Student: What surface of the target does this binder cover?

Tutor: The target is a Rieske domain-containing protein from Myxococcia. The binder, a 93-residue minibinder, lies across a patch of loops and short strands that mixes hydrophobic side chains, histidines, charged groups and exposed backbone. All the structures and effects here come from prediction, and real binding may differ.

Student: The target sequence is: MAEKRTEALRWVEIPIALPPSGRTETFSLGDLELLLCNASGTPYIVRDECPHVRTSMKGGVIRGTILECPLHGGLMDLRDGSPKGMPIRSSGTCFRVRAQGDRWQVGLPL

The starting binder is: PNFPPNPAGLTIEEIADLIDAMSDGEKEEFFEYVYALADRALAEGRYEDKIRYLLIMRYINYFIVLGFSREEIIRMLREELRQMLEELRRARQ

Backbone model:
């Protein structure tokens, strides 16, 4: 039986604007390389590392909540990082996003 | 399976005809076959071939995973091909 995990988060302002719908943009927080994705007005943040070959996924196509890695066309669900299409077979890392006034924040583990 | 030796030479409609006739297992095998061709094309600097192999892999995932119809996929891939070839031409200038 899977145990639900609760973690305290530190909320950090995202230093870039949300890209246009259907687009992605990279940014860094310290050593953490991240991808900000706009799926029909909803922001998602994942580690900018394709679960298949650990390359950047910047410029990947977004269809619904599914990000397509631009290198081999693997599909990943932006909501939870789950693998959805070949050749991605393991999960990516997703981060929580929240609105704070007219800006966005990403929740990082402490 | 008896896969075409040069799938980069197929039109999008020919790709669709080929893939639509395959079982789900054959589609997965064809994906792996084309994956190897895409990696080889990239390593050899054959970028237009790489783009065409990527479209084949996209057709399979769009059909199996995302559930798009043949006509939806053909429309999307035509637009993606046009865009990627234009970007490739600009990068070569």
């Amino acid at each position: 039986m899977a145990e639900k995990r609760t973690e305290a988060l530190r909320w950090v302002e995202i230093p870039i604007a949300l890209p246009p719908s259907g687009r992605t943009e990279t940014f860094s927080l310290g050593d953490l390389e991240l991808l900000l994705c706009n799926a029909s007005g909803t922001p998602y943040i994942v580690r900018d590392e394709c679960p298949h070959v650990r390359t950047s996924m910047k410029g990947g196509v977004i269809r619904g909540t599914i990000l397509e890695c631009p290198l081999h066309g693997g599909l990943m669900d932006l909501r939870d990082g789950s693998p959805k299409g070949m050749p991605i077979r393991s999960s990516g890392t997703c981060f929580r996003v929240r609105a704070q006034g007219d800006r966005w924040q990403v929740g990082l583990p402490l | 399976p008896n896969f075409p030796p040069n799938p980069a030479g197929l039109t999008i409609e020919e790709i669709a005809d080929l893939i639509d006739a395959m079982s789900d297992g054959e589609k997965e095998e064809f994906f792996e076959y084309v994956y190897a061709l895409a990696d080889r094309a990239l390593a050899e600097g054959r970028y237009e071939d790489k783009i065409r192999y990527l479209l084949i892999m996209r057709y399979i995932n769009y059909f199996i995973v995302l559930g798009f119809s043949r006509e939806e996929i053909i429309r999307m891939l035509r637009e993606e091909l046009r865009q990627m070839l234009e970007e490739l031409r600009r990068a070569r200038q």

Each mutant is compared with the baseline, the best design so far. What does N61R do?

Tutor: Binder N61, in helix 3, hydrogen-bonds to the backbone of target G73 and M86 and rests against L75 and G85. With arginine, predicted affinity is far lower. No reliable bound structure emerges, probably because the long, charged side chain cannot fit where a compact amide meets the target's backbone.

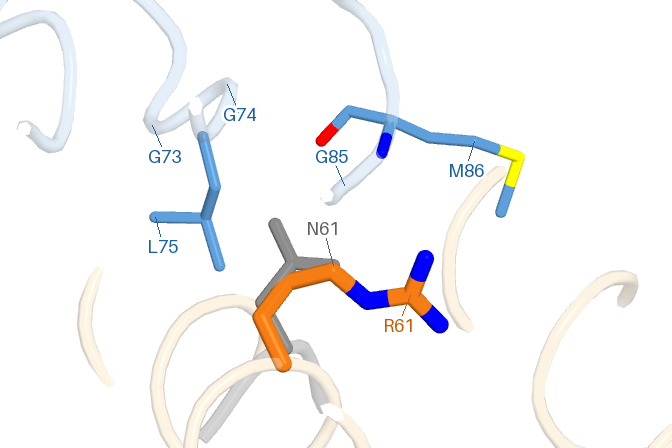
N61R near target G73, G74, L75, G85 and M86, with the old side chain in gray, the new one in orange and target residues in blue. Each close-up shows one of several predicted models, with close polar atoms joined by dashes; only those that persist from model to model count as bonds in the text.

Student: What about E87R?

Tutor: Binder E87, in helix 4, has no consistent contact with the target. The mutant ranks about the same, so the baseline stays. Arginine finds no lasting partner either, which likely explains why reversing the charge matters so little.

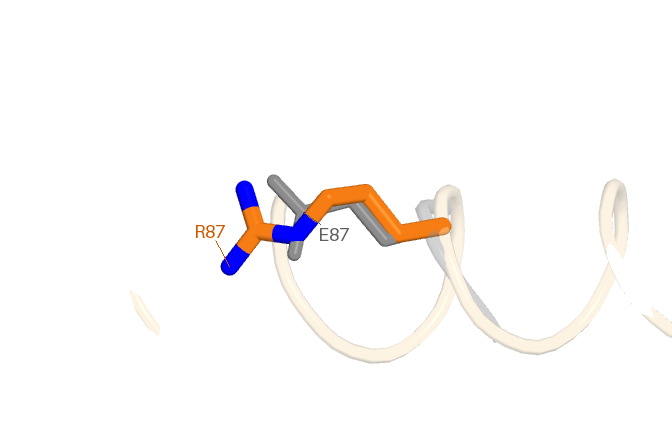
E87R, with no target residue close enough to be drawn.

Student: And Y35F, in helix 2?

Tutor: Binder Y35 lies against target H52 and H72 and hydrogen-bonds to H52. The mutation is expected to reduce affinity. Phenylalanine still meets both histidines and also touches P87, but it lacks the hydroxyl, and the extra packing apparently does not repay the lost hydrogen bond.

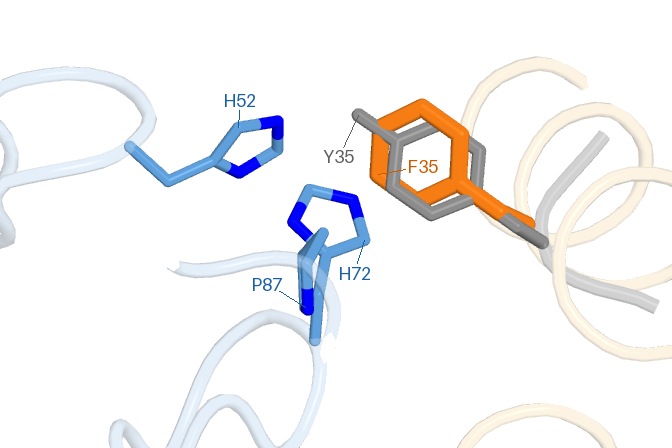
Y35F with target H52, H72 and P87.

Student: How does F31R fare?

Tutor: Binder F31, a turn earlier in that helix, sits against target M86 and P87. Arginine is predicted to destabilize the complex severely, and the binder's placement becomes uncertain. Methionine and proline offer a nonpolar surface that presumably suits a ring much better than a charge that needs water or a polar partner.

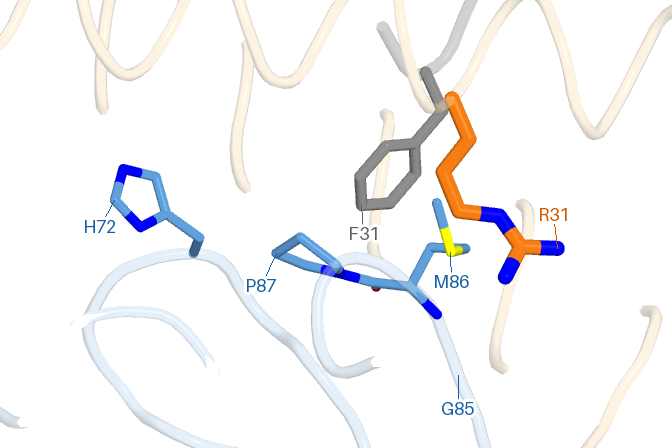
F31R with target H72, G85, M86 and P87.

Student: What happens with Y62R?

Tutor: Binder Y62, in helix 3, leans on target R63 and E68 and hydrogen-bonds to both. The modelled interaction gets much stronger, and this mutant becomes the baseline. R62 forms a salt bridge with target E68, a plausible source of the gain.

The wider interface shifts too. Binder R58 now hydrogen-bonds to the backbone of target P70, the backbone of binder L66 bonds to target R63, and binder F68 meets target V61. Meanwhile, binder D39 and M57 lose contact with target H72, and binder K50 loses its bond to the target's L71 backbone. The salt bridge may therefore be only part of the explanation.

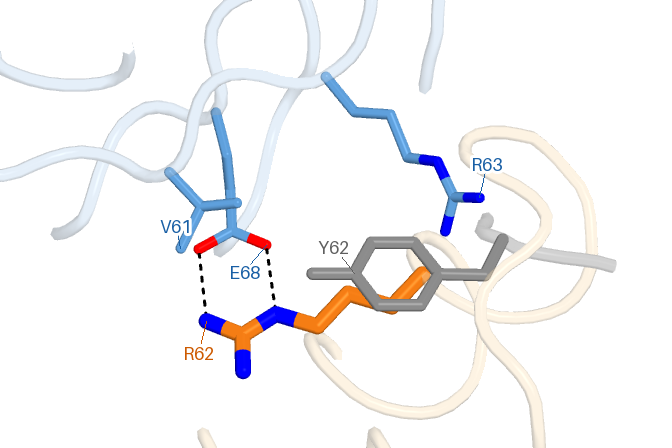
Y62R with target V61, R63 and E68.

Student: What does E32F do on that background?

Tutor: In this baseline, binder E32 in helix 2 makes a salt bridge with target R89. Predicted affinity is essentially unchanged, and E32 is kept. Phenylalanine gives up the charge pair and settles against target M86 and P87. The earlier contacts of binder D39, K50 and M57 return, while those just gained by R58, L66 and F68 disappear. The gains and losses seem to cancel.

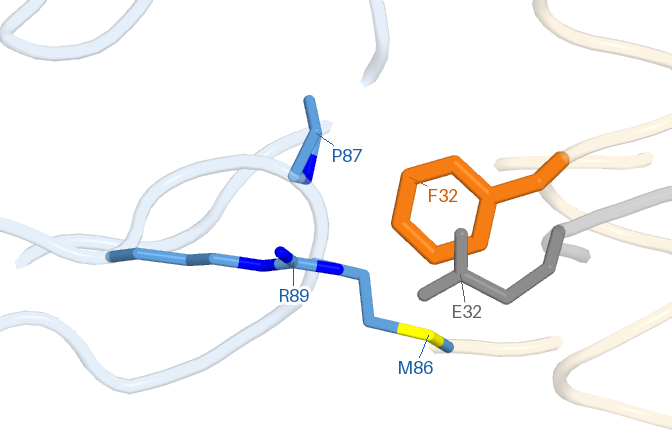
E32F with target M86, P87 and R89.

Student: How about L66H?

Tutor: Binder L66, at the end of helix 3, nestles against target R63, I66 and L75, and its backbone hydrogen-bonds to R63. This mutant ranks far worse. Histidine touches the same residues, reaches target V61 and bonds to the backbone of I66, while the bond to R63 is gone. A rigid, polar ring is probably a poor match for this largely hydrophobic spot, despite the added contacts.

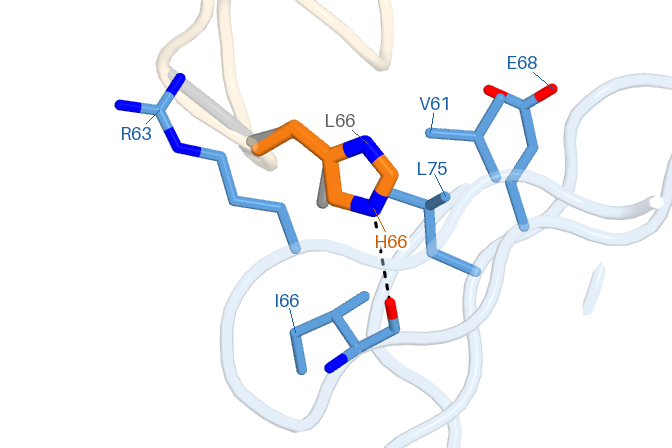
L66H with target V61, R63, I66, E68 and L75.

Student: And L66M?

Tutor: It replaces the same leucine beside target R63, I66 and L75. Predicted affinity is higher, so M66 joins R62 in the baseline. Methionine keeps that packing and extends it to target V61, I62 and E68, although the backbone bond to R63 is absent here too. Its flexible, unbranched chain likely follows the surface better than leucine, without the cost of burying histidine's polar atoms.

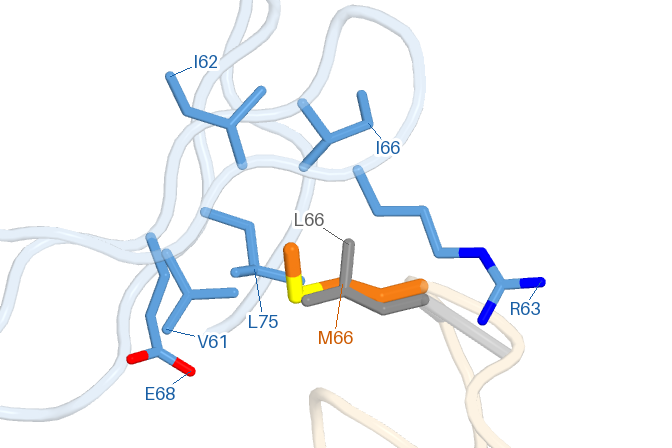
L66M with target V61, I62, R63, I66, E68 and L75.

Student: What is the effect of F68Y?

Tutor: Binder F68, in the loop after helix 3, lies against target V61 and R63. The modelled interaction is about as strong as before, and F68 stays. Tyrosine touches the same residues, though binder M66 loses contact with target I62. The ring seems to do the work, with little added by the hydroxyl.

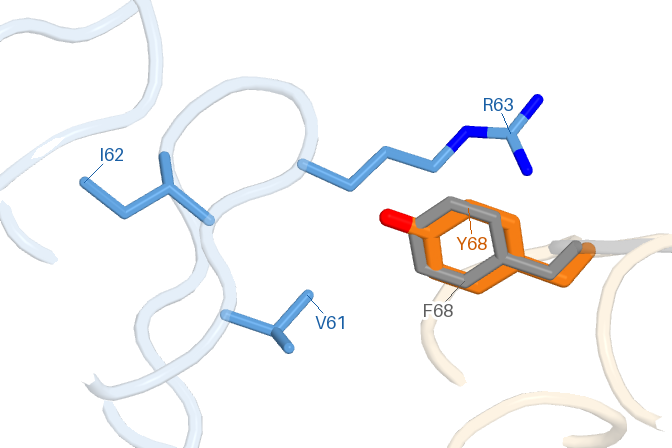
F68Y with target V61, I62 and R63.

Student: What about F68D?

Tutor: Here an acid replaces the ring that covers target V61 and R63. The mutation is predicted to destabilize the complex. D68 forms a salt bridge with R63 but leaves V61, and binder M66 loses target V61 and I62. Binder R62 ends up near the like charge of target R63, and binder R58 drops its bond to P70. Although binder D39 and K50 regain their hydrogen bonds, the new polar contacts evidently fall short of replacing the packing.

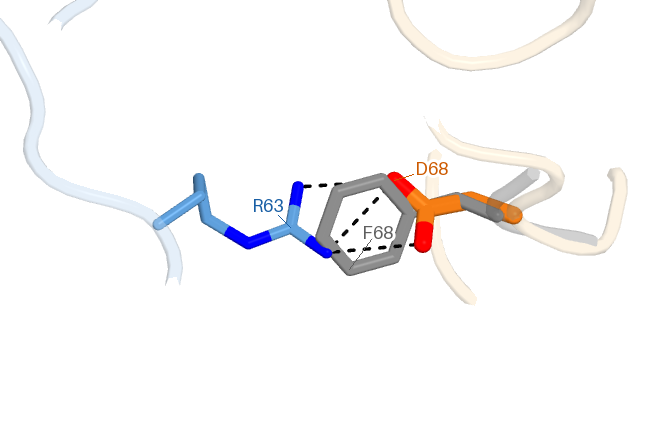
F68D with target R63, the old binder laid onto the new pose.

Student: How does N61V turn out?

Tutor: In the current baseline, binder N61 still bonds to the backbone of target G73 and M86 and touches L75. Valine is expected to reduce affinity sharply, and the prediction gives no dependable complex. Its side chain is compact but cannot form hydrogen bonds, which suggests that small size alone is not enough.

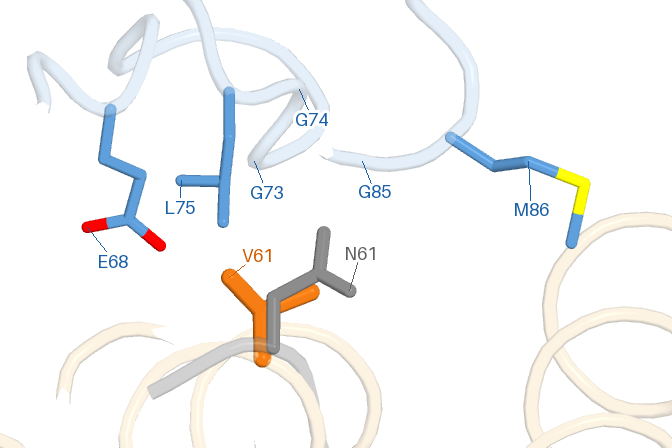
N61V with target E68, G73, G74, L75, G85 and M86.

Student: And F68W?

Tutor: This enlarges the ring lying on target V61 and R63. The modelled interaction gets much weaker. Tryptophan still touches both, and binder K50 regains its bond to the L71 backbone, but binder M66 loses target V61 and E68. The bulkier ring may disturb the methionine's fit, though the contacts do not fully explain so large a drop.

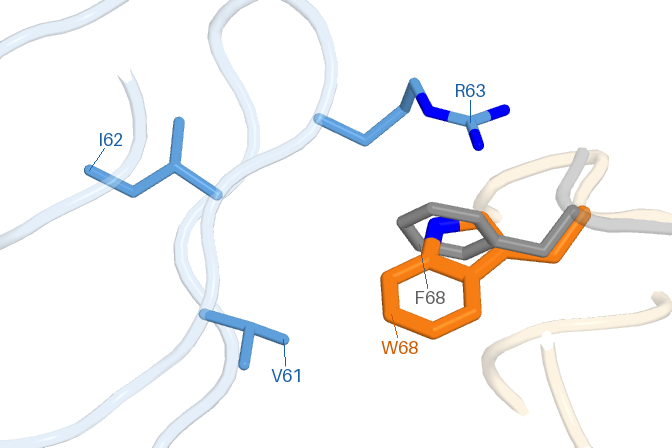
F68W with target V61, I62 and R63.

Student: What does N61D do?

Tutor: It swaps the amide that bonds to the target's G73 and M86 backbone for an acid of nearly the same shape. The mutant ranks far worse, with no trustworthy binding mode. Asparagine can both donate and accept hydrogen bonds, whereas charged aspartate only accepts them. Taken with arginine and valine, this suggests that the site needs a small, neutral group able to do both.

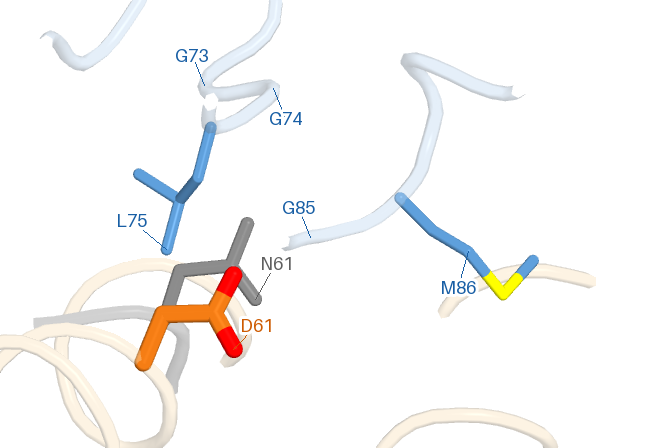
N61D with target G73, G74, L75, G85 and M86.

Student: What about V65Q?

Tutor: Binder V65, in helix 3, rests on target L75. Predicted affinity is lower with glutamine. It still touches L75, and binder Y35 picks up target P87, so no lost contact explains the result. A polar amide may simply be a poorer neighbour for leucine than valine is.

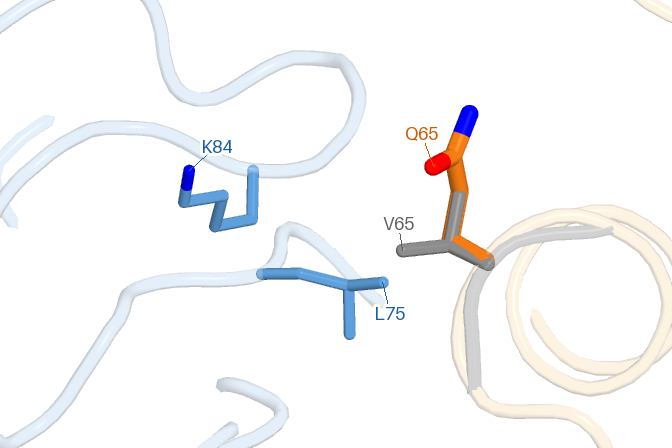
V65Q with target L75 and K84.

Student: How does F68A compare?

Tutor: It trims the side chain on target V61 and R63 to a methyl group. The mutation is predicted to destabilize the complex greatly. Alanine touches R63 but no longer reaches V61, and binder M66 loses target I62. The likely cause is lost ring packing, without even the salt bridge that aspartate offers in return.

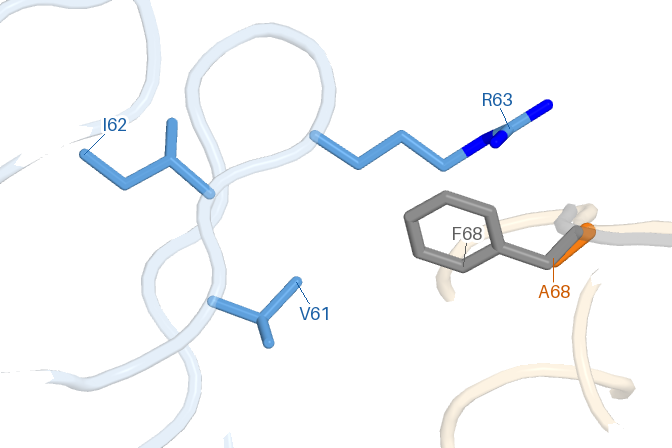
F68A with target V61, I62 and R63.

Student: And G67F?

Tutor: Binder G67, in the loop between M66 and F68, only grazes target R63. The mutant ranks far worse. Phenylalanine makes hardly any contact either, and binder M66 loses target E68. That explains little, but glycine can adopt backbone angles that strain other residues, and the turn out of helix 3 may depend on them.

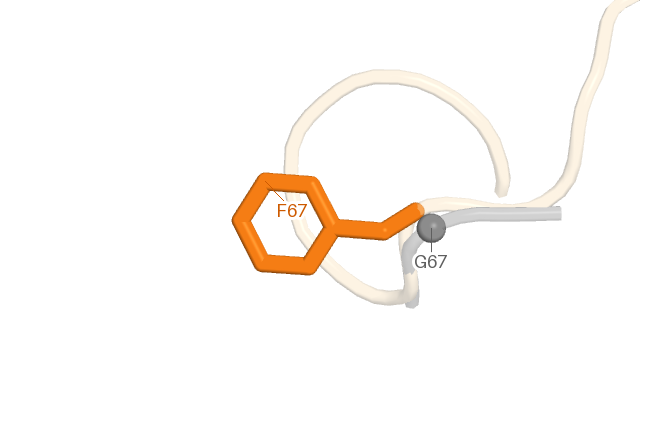
G67F, with no target residue close enough to be drawn.

Student: Which design is best overall?

Tutor: The one carrying Y62R and L66M. It ranks far better than the start, and its interface is predicted with confidence. Its sequence is: PNFPPNPAGLTIEEIADLIDAMSDGEKEEFFEYVYALADRALAEGRYEDKIRYLLIMRYINRFIVMGFSREEIIRMLREELRQMLEELRRARQ

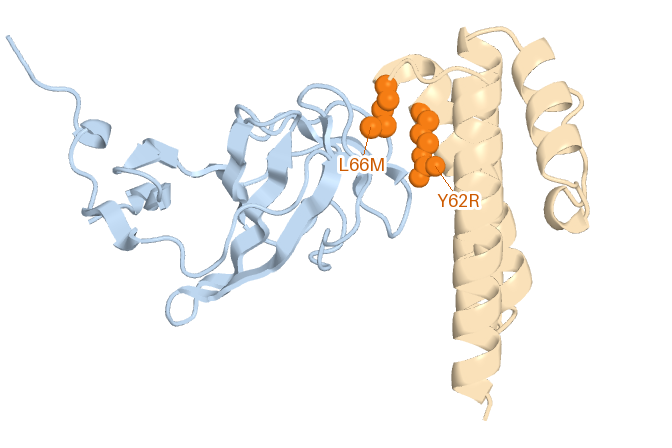
The whole final complex, with the target in pale blue, the binder in pale orange and the side chains that differ from the start as orange spheres.

Student: So what does this target want from a binder?

Tutor: The predictions favor a polar anchor with close packing around it. On helix 3, binder position 61 calls for asparagine against the backbone of target G73 and M86, and position 62 for arginine paired with target E68. Valine suits position 65 beside target L75, and flexible methionine suits position 66 among target V61, I62, I66 and L75. The following loop does best with glycine at 67 and phenylalanine or tyrosine at 68, over target V61 and R63.

On helix 2, the predictions favor binder F31 against target M86 and P87, and Y35 with its hydroxyl bonded to target H52. Binder E28, L54, M57, R58 and E72 also contact the target in the final model, but no mutant tests them. Positions 32 and 87 tolerate the mutations tried, without benefit.

The changes to avoid are replacing N61, putting a charge at 31, removing the hydroxyl at 35, placing polar side chains at 65 or 66, adding bulk at 67, and making 68 tiny, acidic or as large as tryptophan.